User: The target is tetracycline repressor protein class E from Amycolatopsis, possibly just one domain of it. Where does this minibinder sit?

Target sequence: MLKTALAILRQYGLADLSMRRVATELEVRPSALYWHFTNKQALLTAMADTVLSGVAPRSPRMRWDRQLERLAVDLRAALLAVTDGAELVSISQASGLSSAAVGDHLVAAARRGGLSARDAAAVRTAVWQLVIGLTIEQQTRAQMAGIGALPPSDREFDREFADGLALILDGARHRLPGEGQ

Starting binder: MSRKASRERRARLVRKWPELKKNRAALDRAGDESRASGGTPESRRRVDEAFERYEKALQEFYEEMAAVKAA

A model of the two together, with the target as the first chain:
Amino acid sequence: MLKTALAILRQYGLADLSMRRVATELEVRPSALYWHFTNKQALLTAMADTVLSGVAPRSPRMRWDRQLERLAVDLRAALLAVTDGAELVSISQASGLSSAAVGDHLVAAARRGGLSARDAAAVRTAVWQLVIGLTIEQQTRAQMAGIGALPPSDREFDREFADGLALILDGARHRLPGEGQ
Amino acid sequence: MSRKASRERRARLVRKWPELKKNRAALDRAGDESRASGGTPESRRRVDEAFERYEKALQEFYEEMAAVKAA
Repeated sequence: MLKTALAILRQYGLADLSMRRVATELEVRPSALYWHFTNKQALLTAMADTVLSGVAPRSPRMRWDRQLERLAVDLRAALLAVTDGAELVSISQASGLSSAAVGDHLVAAARRGGLSARDAAAVRTAVWQLVIGLTIEQQTRAQMAGIGALPPSDREFDREFADGLALILDGARHRLPGEGQ
Repeated sequence: MSRKASRERRARLVRKWPELKKNRAALDRAGDESRASGGTPESRRRVDEAFERYEKALQEFYEEMAAVKAA
């Protein structure tokens, strides 16, 4: 049933996703969905966790800052692969129900690099907010431009992401002994 | 549909985007407050209310987008 809900999201977007629509596409009564998900917020959170489930550390031998970079790139790619993916993930954070490990992976990579717990949490927050915020903007502007409500954007989202991430990583490296001159 | 009406529809859609962002921020704040309180029933109720307002704003934004597309 999560695959069906994600297919609805991919084809129609977040606004057309409802418990009734999902039940109809699964050819089940709505009560069958409510057996698994108490409400729409719980369904959306489970969907967001599924979108994020493939975002994991790539190699234990990868340098910590390269690991942070790959996690950020993979997170952004996961959100872009699904219509309204960044909006979906942003909503699910407020639920308190998420089981996604991406934030823990970001902290763990920064800690392995020698950052303090406080600085590792700051790096996680900065990376998370960069990716979520920029991707929401990118996805929404593209939809509005596609229907003529905004002119085509002259923004280079890939470059804005790369530049923002590079600044975050530079700051993280600067926190290490011998870097903070 | 007249050029003026089309322009007005697109302007309405563009104005709805800041309203959607505002409702998302309110949902985020309610979520933060709930986590800070340890997830009391009252704080979770405020999250649910903020989520419903956000969902309505999202629906209205996409309905306006569909109306612009159909024009």

Model: Its two helices lie across a mostly helical site, with nonpolar patches around target L14, L44, I91 and M144 and charges at target K40, D84, E87 and E137. All structures and outcomes here are computed, and no experiment supports them. Each design is compared with the parent sequence, the best so far.

User: What does L27F/Y54R do?

Model: It is predicted to be severely damaging, leaving no reliable binding mode. In the parent, L27 on helix 1 rests against target A94, while Y54 on helix 2 covers target I91 and hydrogen-bonds to target E87. Either the added bulk or the lost ring could be responsible.

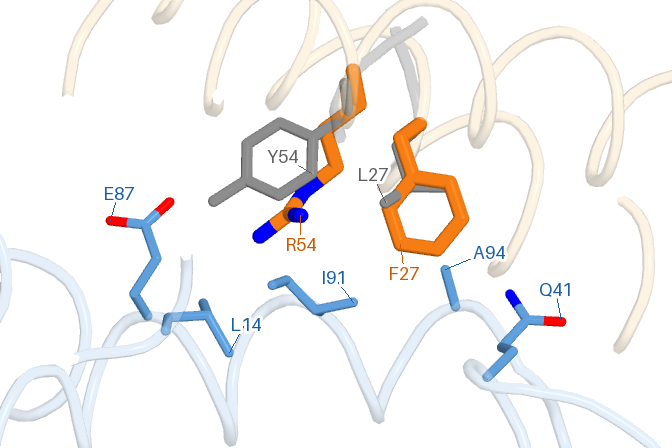
L27F/Y54R laid onto the parent's pose near target E87, I91 and A94, with old side chains gray, new ones orange and target residues blue. In every panel, a dashed line is a polar contact in that particular model; only those that persist from model to model count as bonds in the text.

User: And K21R/F61S?

Model: Predicted binding is greatly reduced, and the pose becomes uncertain. Binder K21 on helix 1 pairs with target E137, and F61 on helix 2 lies against target T140 and M144. Arginine keeps the charge, so losing the ring is the likelier cause, though neither substitution is isolated.

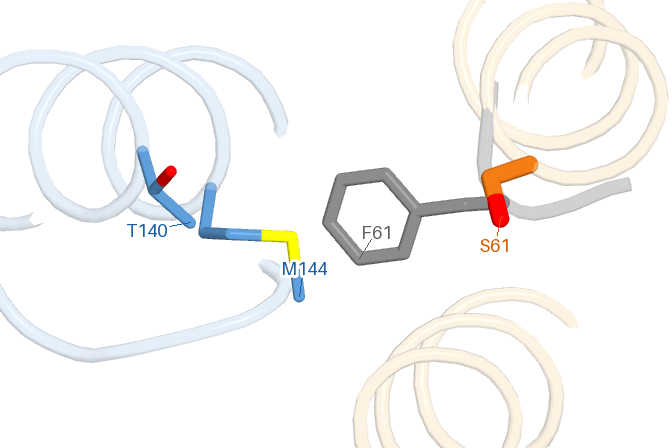
F61S with target T140 and M144.

User: What about Y54W?

Model: Predicted affinity increases. Tryptophan keeps tyrosine's hydrogen bond to target E87 and its contact with target I91, and also reaches target L14 and L44. The larger ring probably fills this nonpolar patch better while still offering a donor. This design becomes the parent sequence.

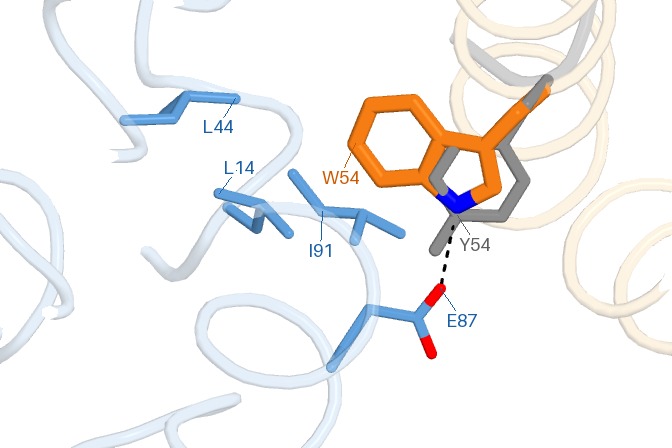
Y54W among target L14, L44, E87 and I91.

User: How does W54F compare?

Model: It is predicted to be strongly deleterious. Phenylalanine still meets target E87 and I91, but cannot hydrogen-bond and falls short of target L14 and L44. Since tyrosine also has a donor, the position appears to need more than an aromatic ring. W54 stays.

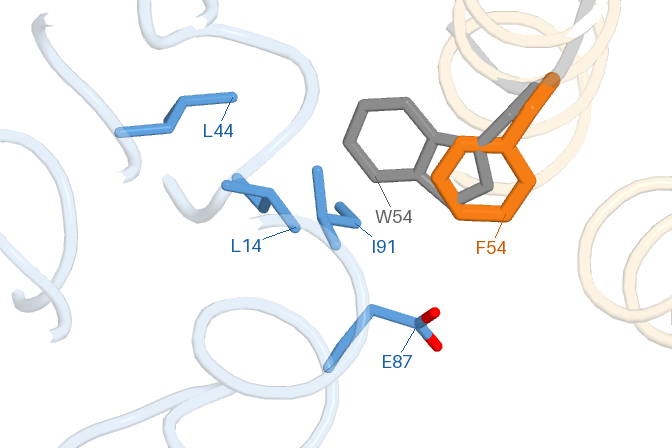
W54F with target L14, L44, E87 and I91.

User: What happens with L58M/F61I?

Model: Predicted affinity decreases sharply, with no dependable pose. On helix 2, the parent's L58 contacts target L14 and A15, and F61 covers target T140 and M144. Both replacements are hydrophobic, which suggests that shape matters at one or both positions.

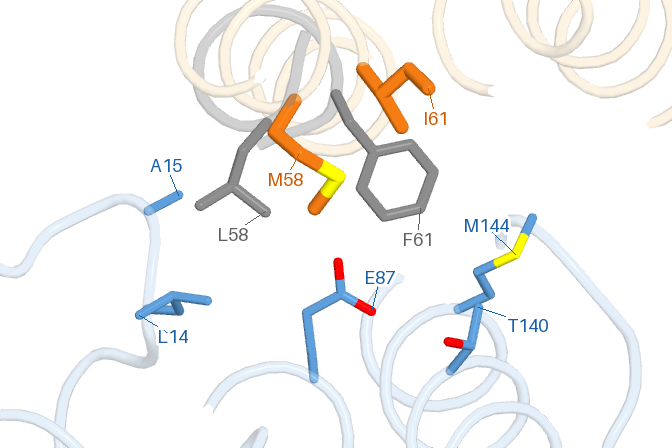
L58M/F61I near target L14, A15, T140 and M144.

User: And R35Q?

Model: It is predicted to be neutral. Arginine on helix 1 hydrogen-bonds to the backbone of target Q93, whereas glutamine only grazes target Q93 and G96. That bond seems to contribute little. With no gain, the parent keeps R35.

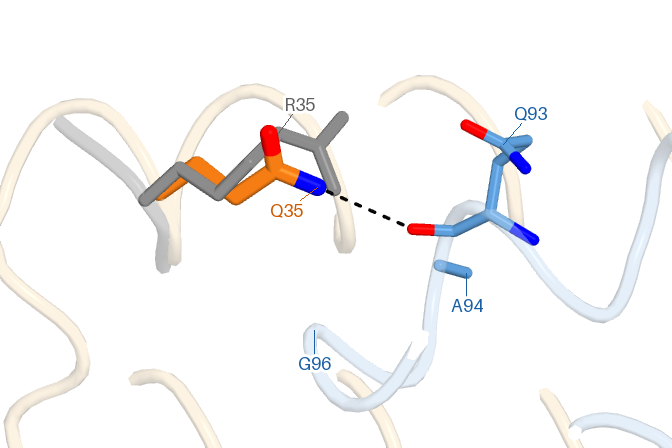
R35Q beside target Q93, A94 and G96.

User: What does F51N/W54R do?

Model: Predicted binding is drastically reduced, and the binder has no settled placement. In the parent, F51 on helix 2 lies against target K40, Q41 and L44, a turn away from W54. Making both rings polar probably strips the cover from target L44 and I91, though their shares cannot be separated.

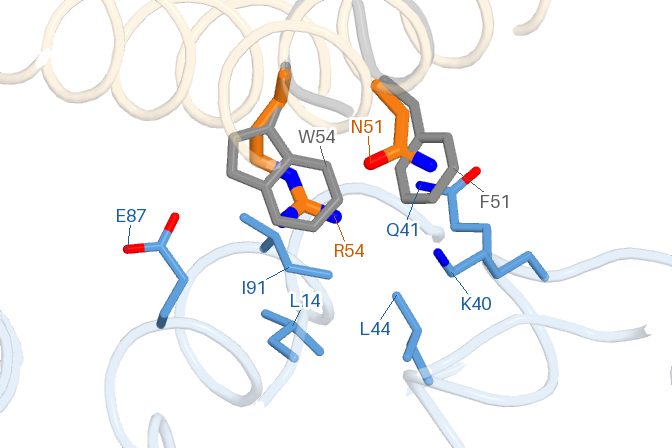
F51N/W54R laid onto the parent's pose near target K40, Q41, L44, E87 and I91.

User: What about E55A/Y62F?

Model: This pair is predicted to be highly damaging and yields no trustworthy pose. It removes polar groups from helix 2: the carboxylate of E55, which pairs with target K40, and the hydroxyl of Y62, which bonds to target D84 and Q143. Either loss might matter.

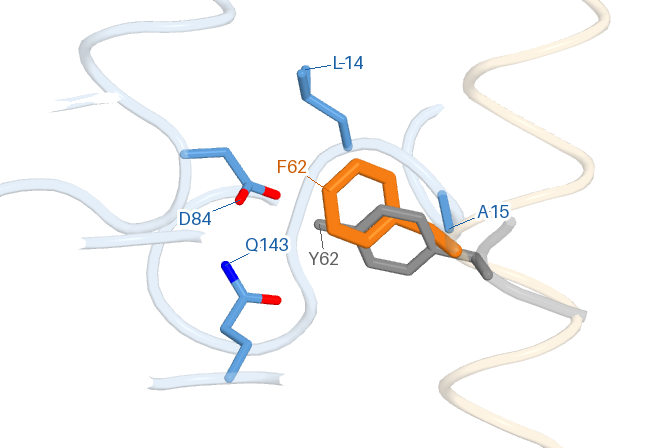
Y62F with target L14, A15, D84 and Q143.

User: And R3K/D28H?

Model: Predicted binding is greatly improved. Both sit on helix 1, but position 3 has no lasting target contact with either residue. Where D28 only brushes target S90, H28 hydrogen-bonds to its side chain and backbone and leans on target A94. Binder D48 also gains a bond to target Q41. Histidine, both a ring and a hydrogen-bonding partner, is the probable source, although it is not tested alone. Both substitutions enter the parent sequence.

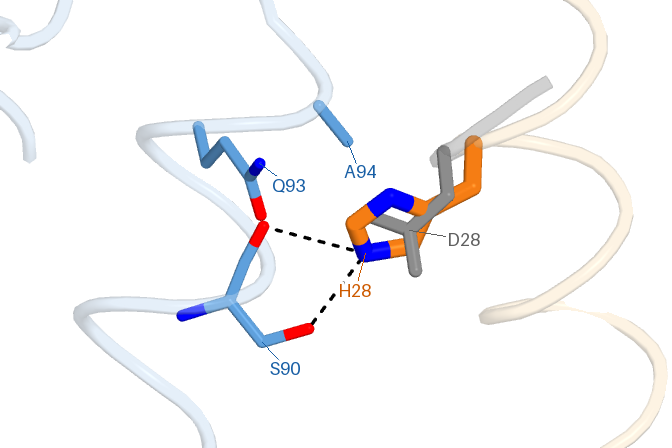
D28H beside target S90, Q93 and A94.

User: How does R24K/W54F fare?

Model: Predicted affinity decreases steeply. On helix 1, K24 preserves arginine's salt bridge to target E87 but loses contact with target I136. F54 retains target I91 while giving up target L14 and the bond to E87. W54F alone is already costly in the predictions, so lysine's part is unclear.

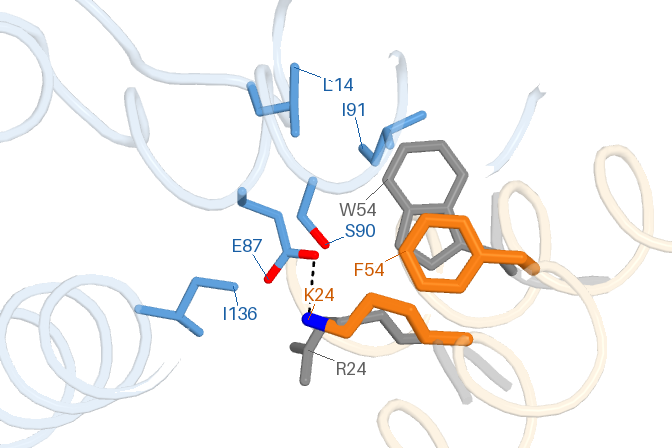
R24K/W54F with target L14, E87, I91 and I136.

User: What about L27I/L58E?

Model: It is predicted to be very deleterious. I27 touches target I91 and A94 just as leucine does. E58, however, trades nonpolar contact with target L14 and A15 for a negative charge near target D84 and E87. Repulsion is a plausible explanation, without clearing isoleucine.

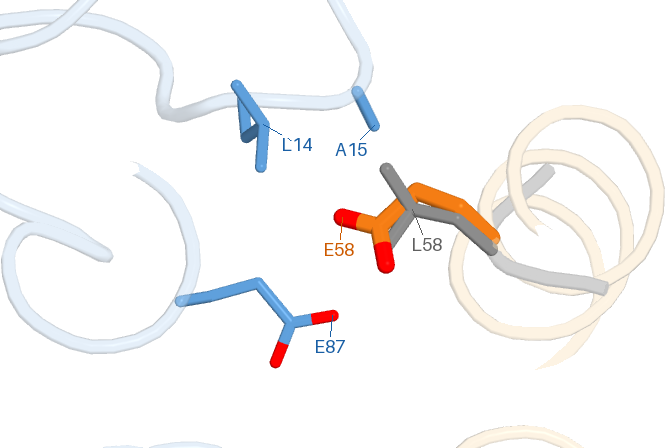
L58E near target L14, A15 and E87.

User: And L27W?

Model: Predicted binding is much reduced. Tryptophan keeps leucine's contacts with target I91 and A94 and adds target Q41, so the contacts do not explain the drop. The ring may be too bulky to sit comfortably.

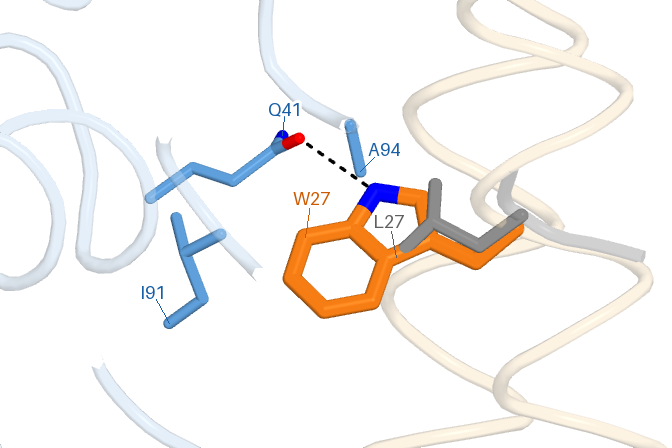
L27W with target Q41, I91 and A94.

User: What does L27D do?

Model: It is predicted to be heavily damaging. Aspartate stays beside target I91 but loses target A94. Elsewhere, binder H28 also leaves that alanine, and binder R44 and D48 lose their bonds to the target S95 backbone and Q41, respectively. A charge probably suits this nonpolar spot poorly.

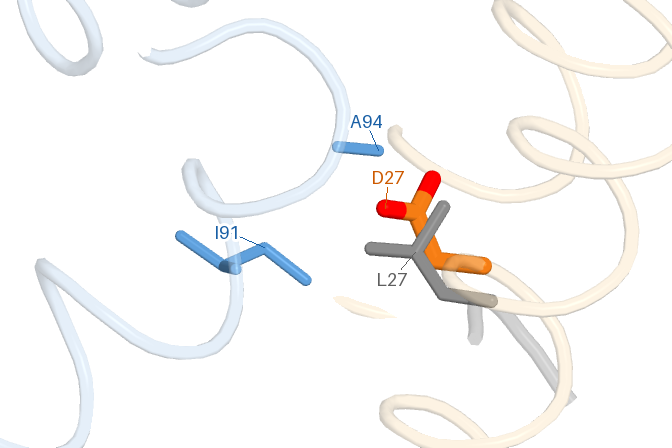
L27D beside target I91 and A94.

User: How about V47I/Y62F?

Model: Predicted binding is essentially unchanged. Position 47 on helix 2 only skims the target near S95 with either residue. F62 loses the hydrogen bonds to target D84 and Q143 but still lies against target A15 and Q143. The hydroxyl thus seems dispensable, casting suspicion on E55A in E55A/Y62F, although the parents differ. Neither substitution is kept.

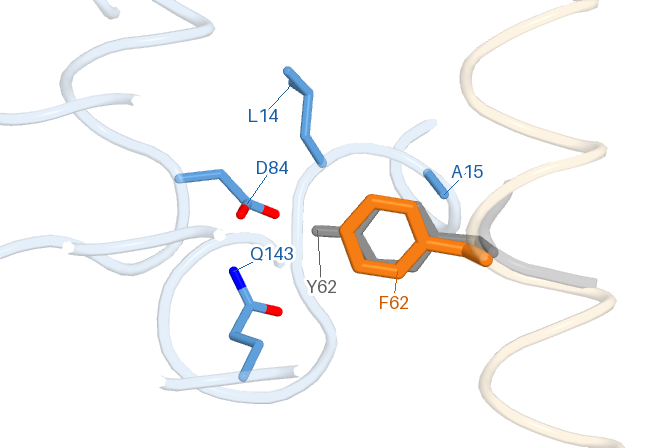
Y62F near target L14, A15, D84 and Q143.

User: And L20M/W54V?

Model: A large decrease in affinity is predicted. Position 20 on helix 1 makes only glancing contact with target E87 before and after. V54 holds on to target I91 but loses target L14 and the bond to E87. Valine, small and without a donor, is the likelier cause.

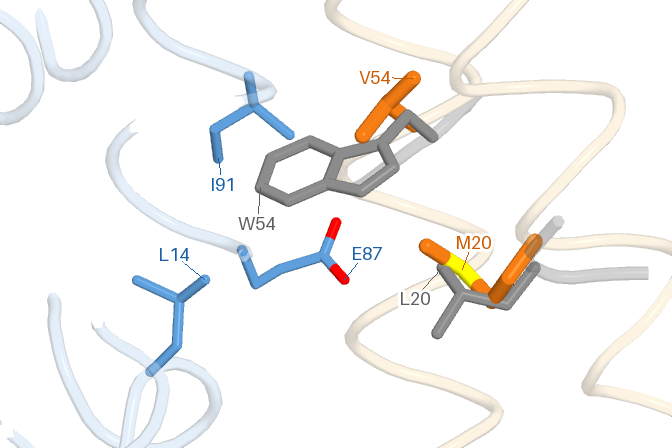
L20M/W54V with target L14, E87 and I91.

User: What about S2I?

Model: It is predicted to be tolerated, with no real gain. Neither residue at this tip of helix 1 engages the target consistently, which probably explains the indifference. The parent keeps S2.

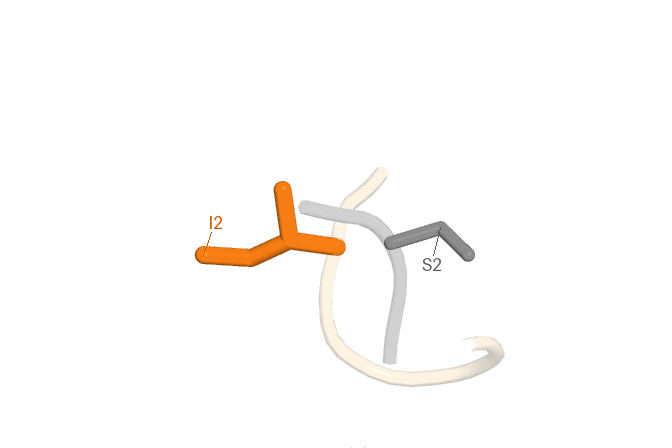
S2I, with no target residue close enough to be drawn.

User: What does V14F/Q59R do?

Model: It is predicted to be advantageous. In the parent, V14 on helix 1 scarcely reaches target A149 and L150, whereas F14 settles against target M144 and L150. Binder R10 loses contact with target A149, and position 59 on helix 2 stays marginal beside target A15. The ring's extra nonpolar contact likely accounts for the gain, but it is not isolated. Both substitutions join the parent sequence.

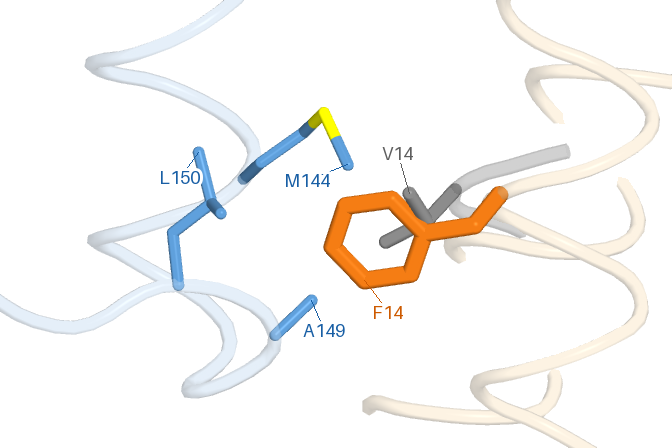
V14F with target M144, A149 and L150.

User: And R24K/L58I?

Model: Predicted binding is substantially reduced. K24 keeps the salt bridge to target E87 but shifts from target I136 toward I91. I58 keeps target L14 but exchanges target A15 for E87, against which binder W54 no longer rests. These conservative changes may disturb the fit around that glutamate, and either could be responsible.

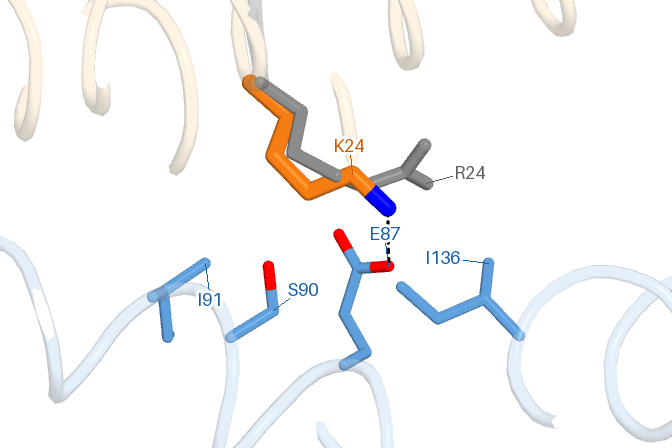
R24K with target E87, S90, I91 and I136.

User: Which design is best overall?

Model: The one carrying R3K/V14F/D28H/Y54W/Q59R. Its predicted binding is greatly improved over the start, and its interface is modelled with confidence.

Final binder: MSKKASRERRARLFRKWPELKKNRAALHRAGDESRASGGTPESRRRVDEAFERWEKALREFYEEMAAVKAA

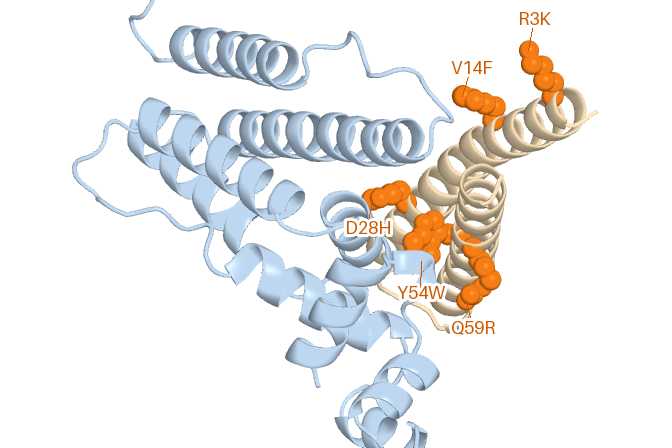
The whole final complex, with the target pale blue, the binder pale orange and side chains that differ from the start as orange spheres.

User: What does this target want from a binder?

Model: The predictions favor a large ring with a hydrogen-bond donor at binder position 54, where tryptophan covers target L14, L44 and I91 and bonds to target E87. At 27 they favor a medium nonpolar residue, leucine, against target I91 and A94. Histidine at 28 for target S90 and phenylalanine at 14 for target M144 and L150 also appear helpful, though each comes from a paired substitution.

Binder F51, L58 and F61 supply further nonpolar cover, while binder K21, R24 and E55 complement target E137, E87 and K40. These look worth keeping, but the evidence comes only from combined changes. Binder W17 lies against target T140, R141 and M144 and is never varied. There appears to be more freedom at binder positions 2, 35 and 47 and at the hydroxyl of binder Y62.

The predictions argue against a small or donor-free side chain at 54, a very bulky or acidic one at 27, and probably a negative charge at 58, close to target D84 and E87.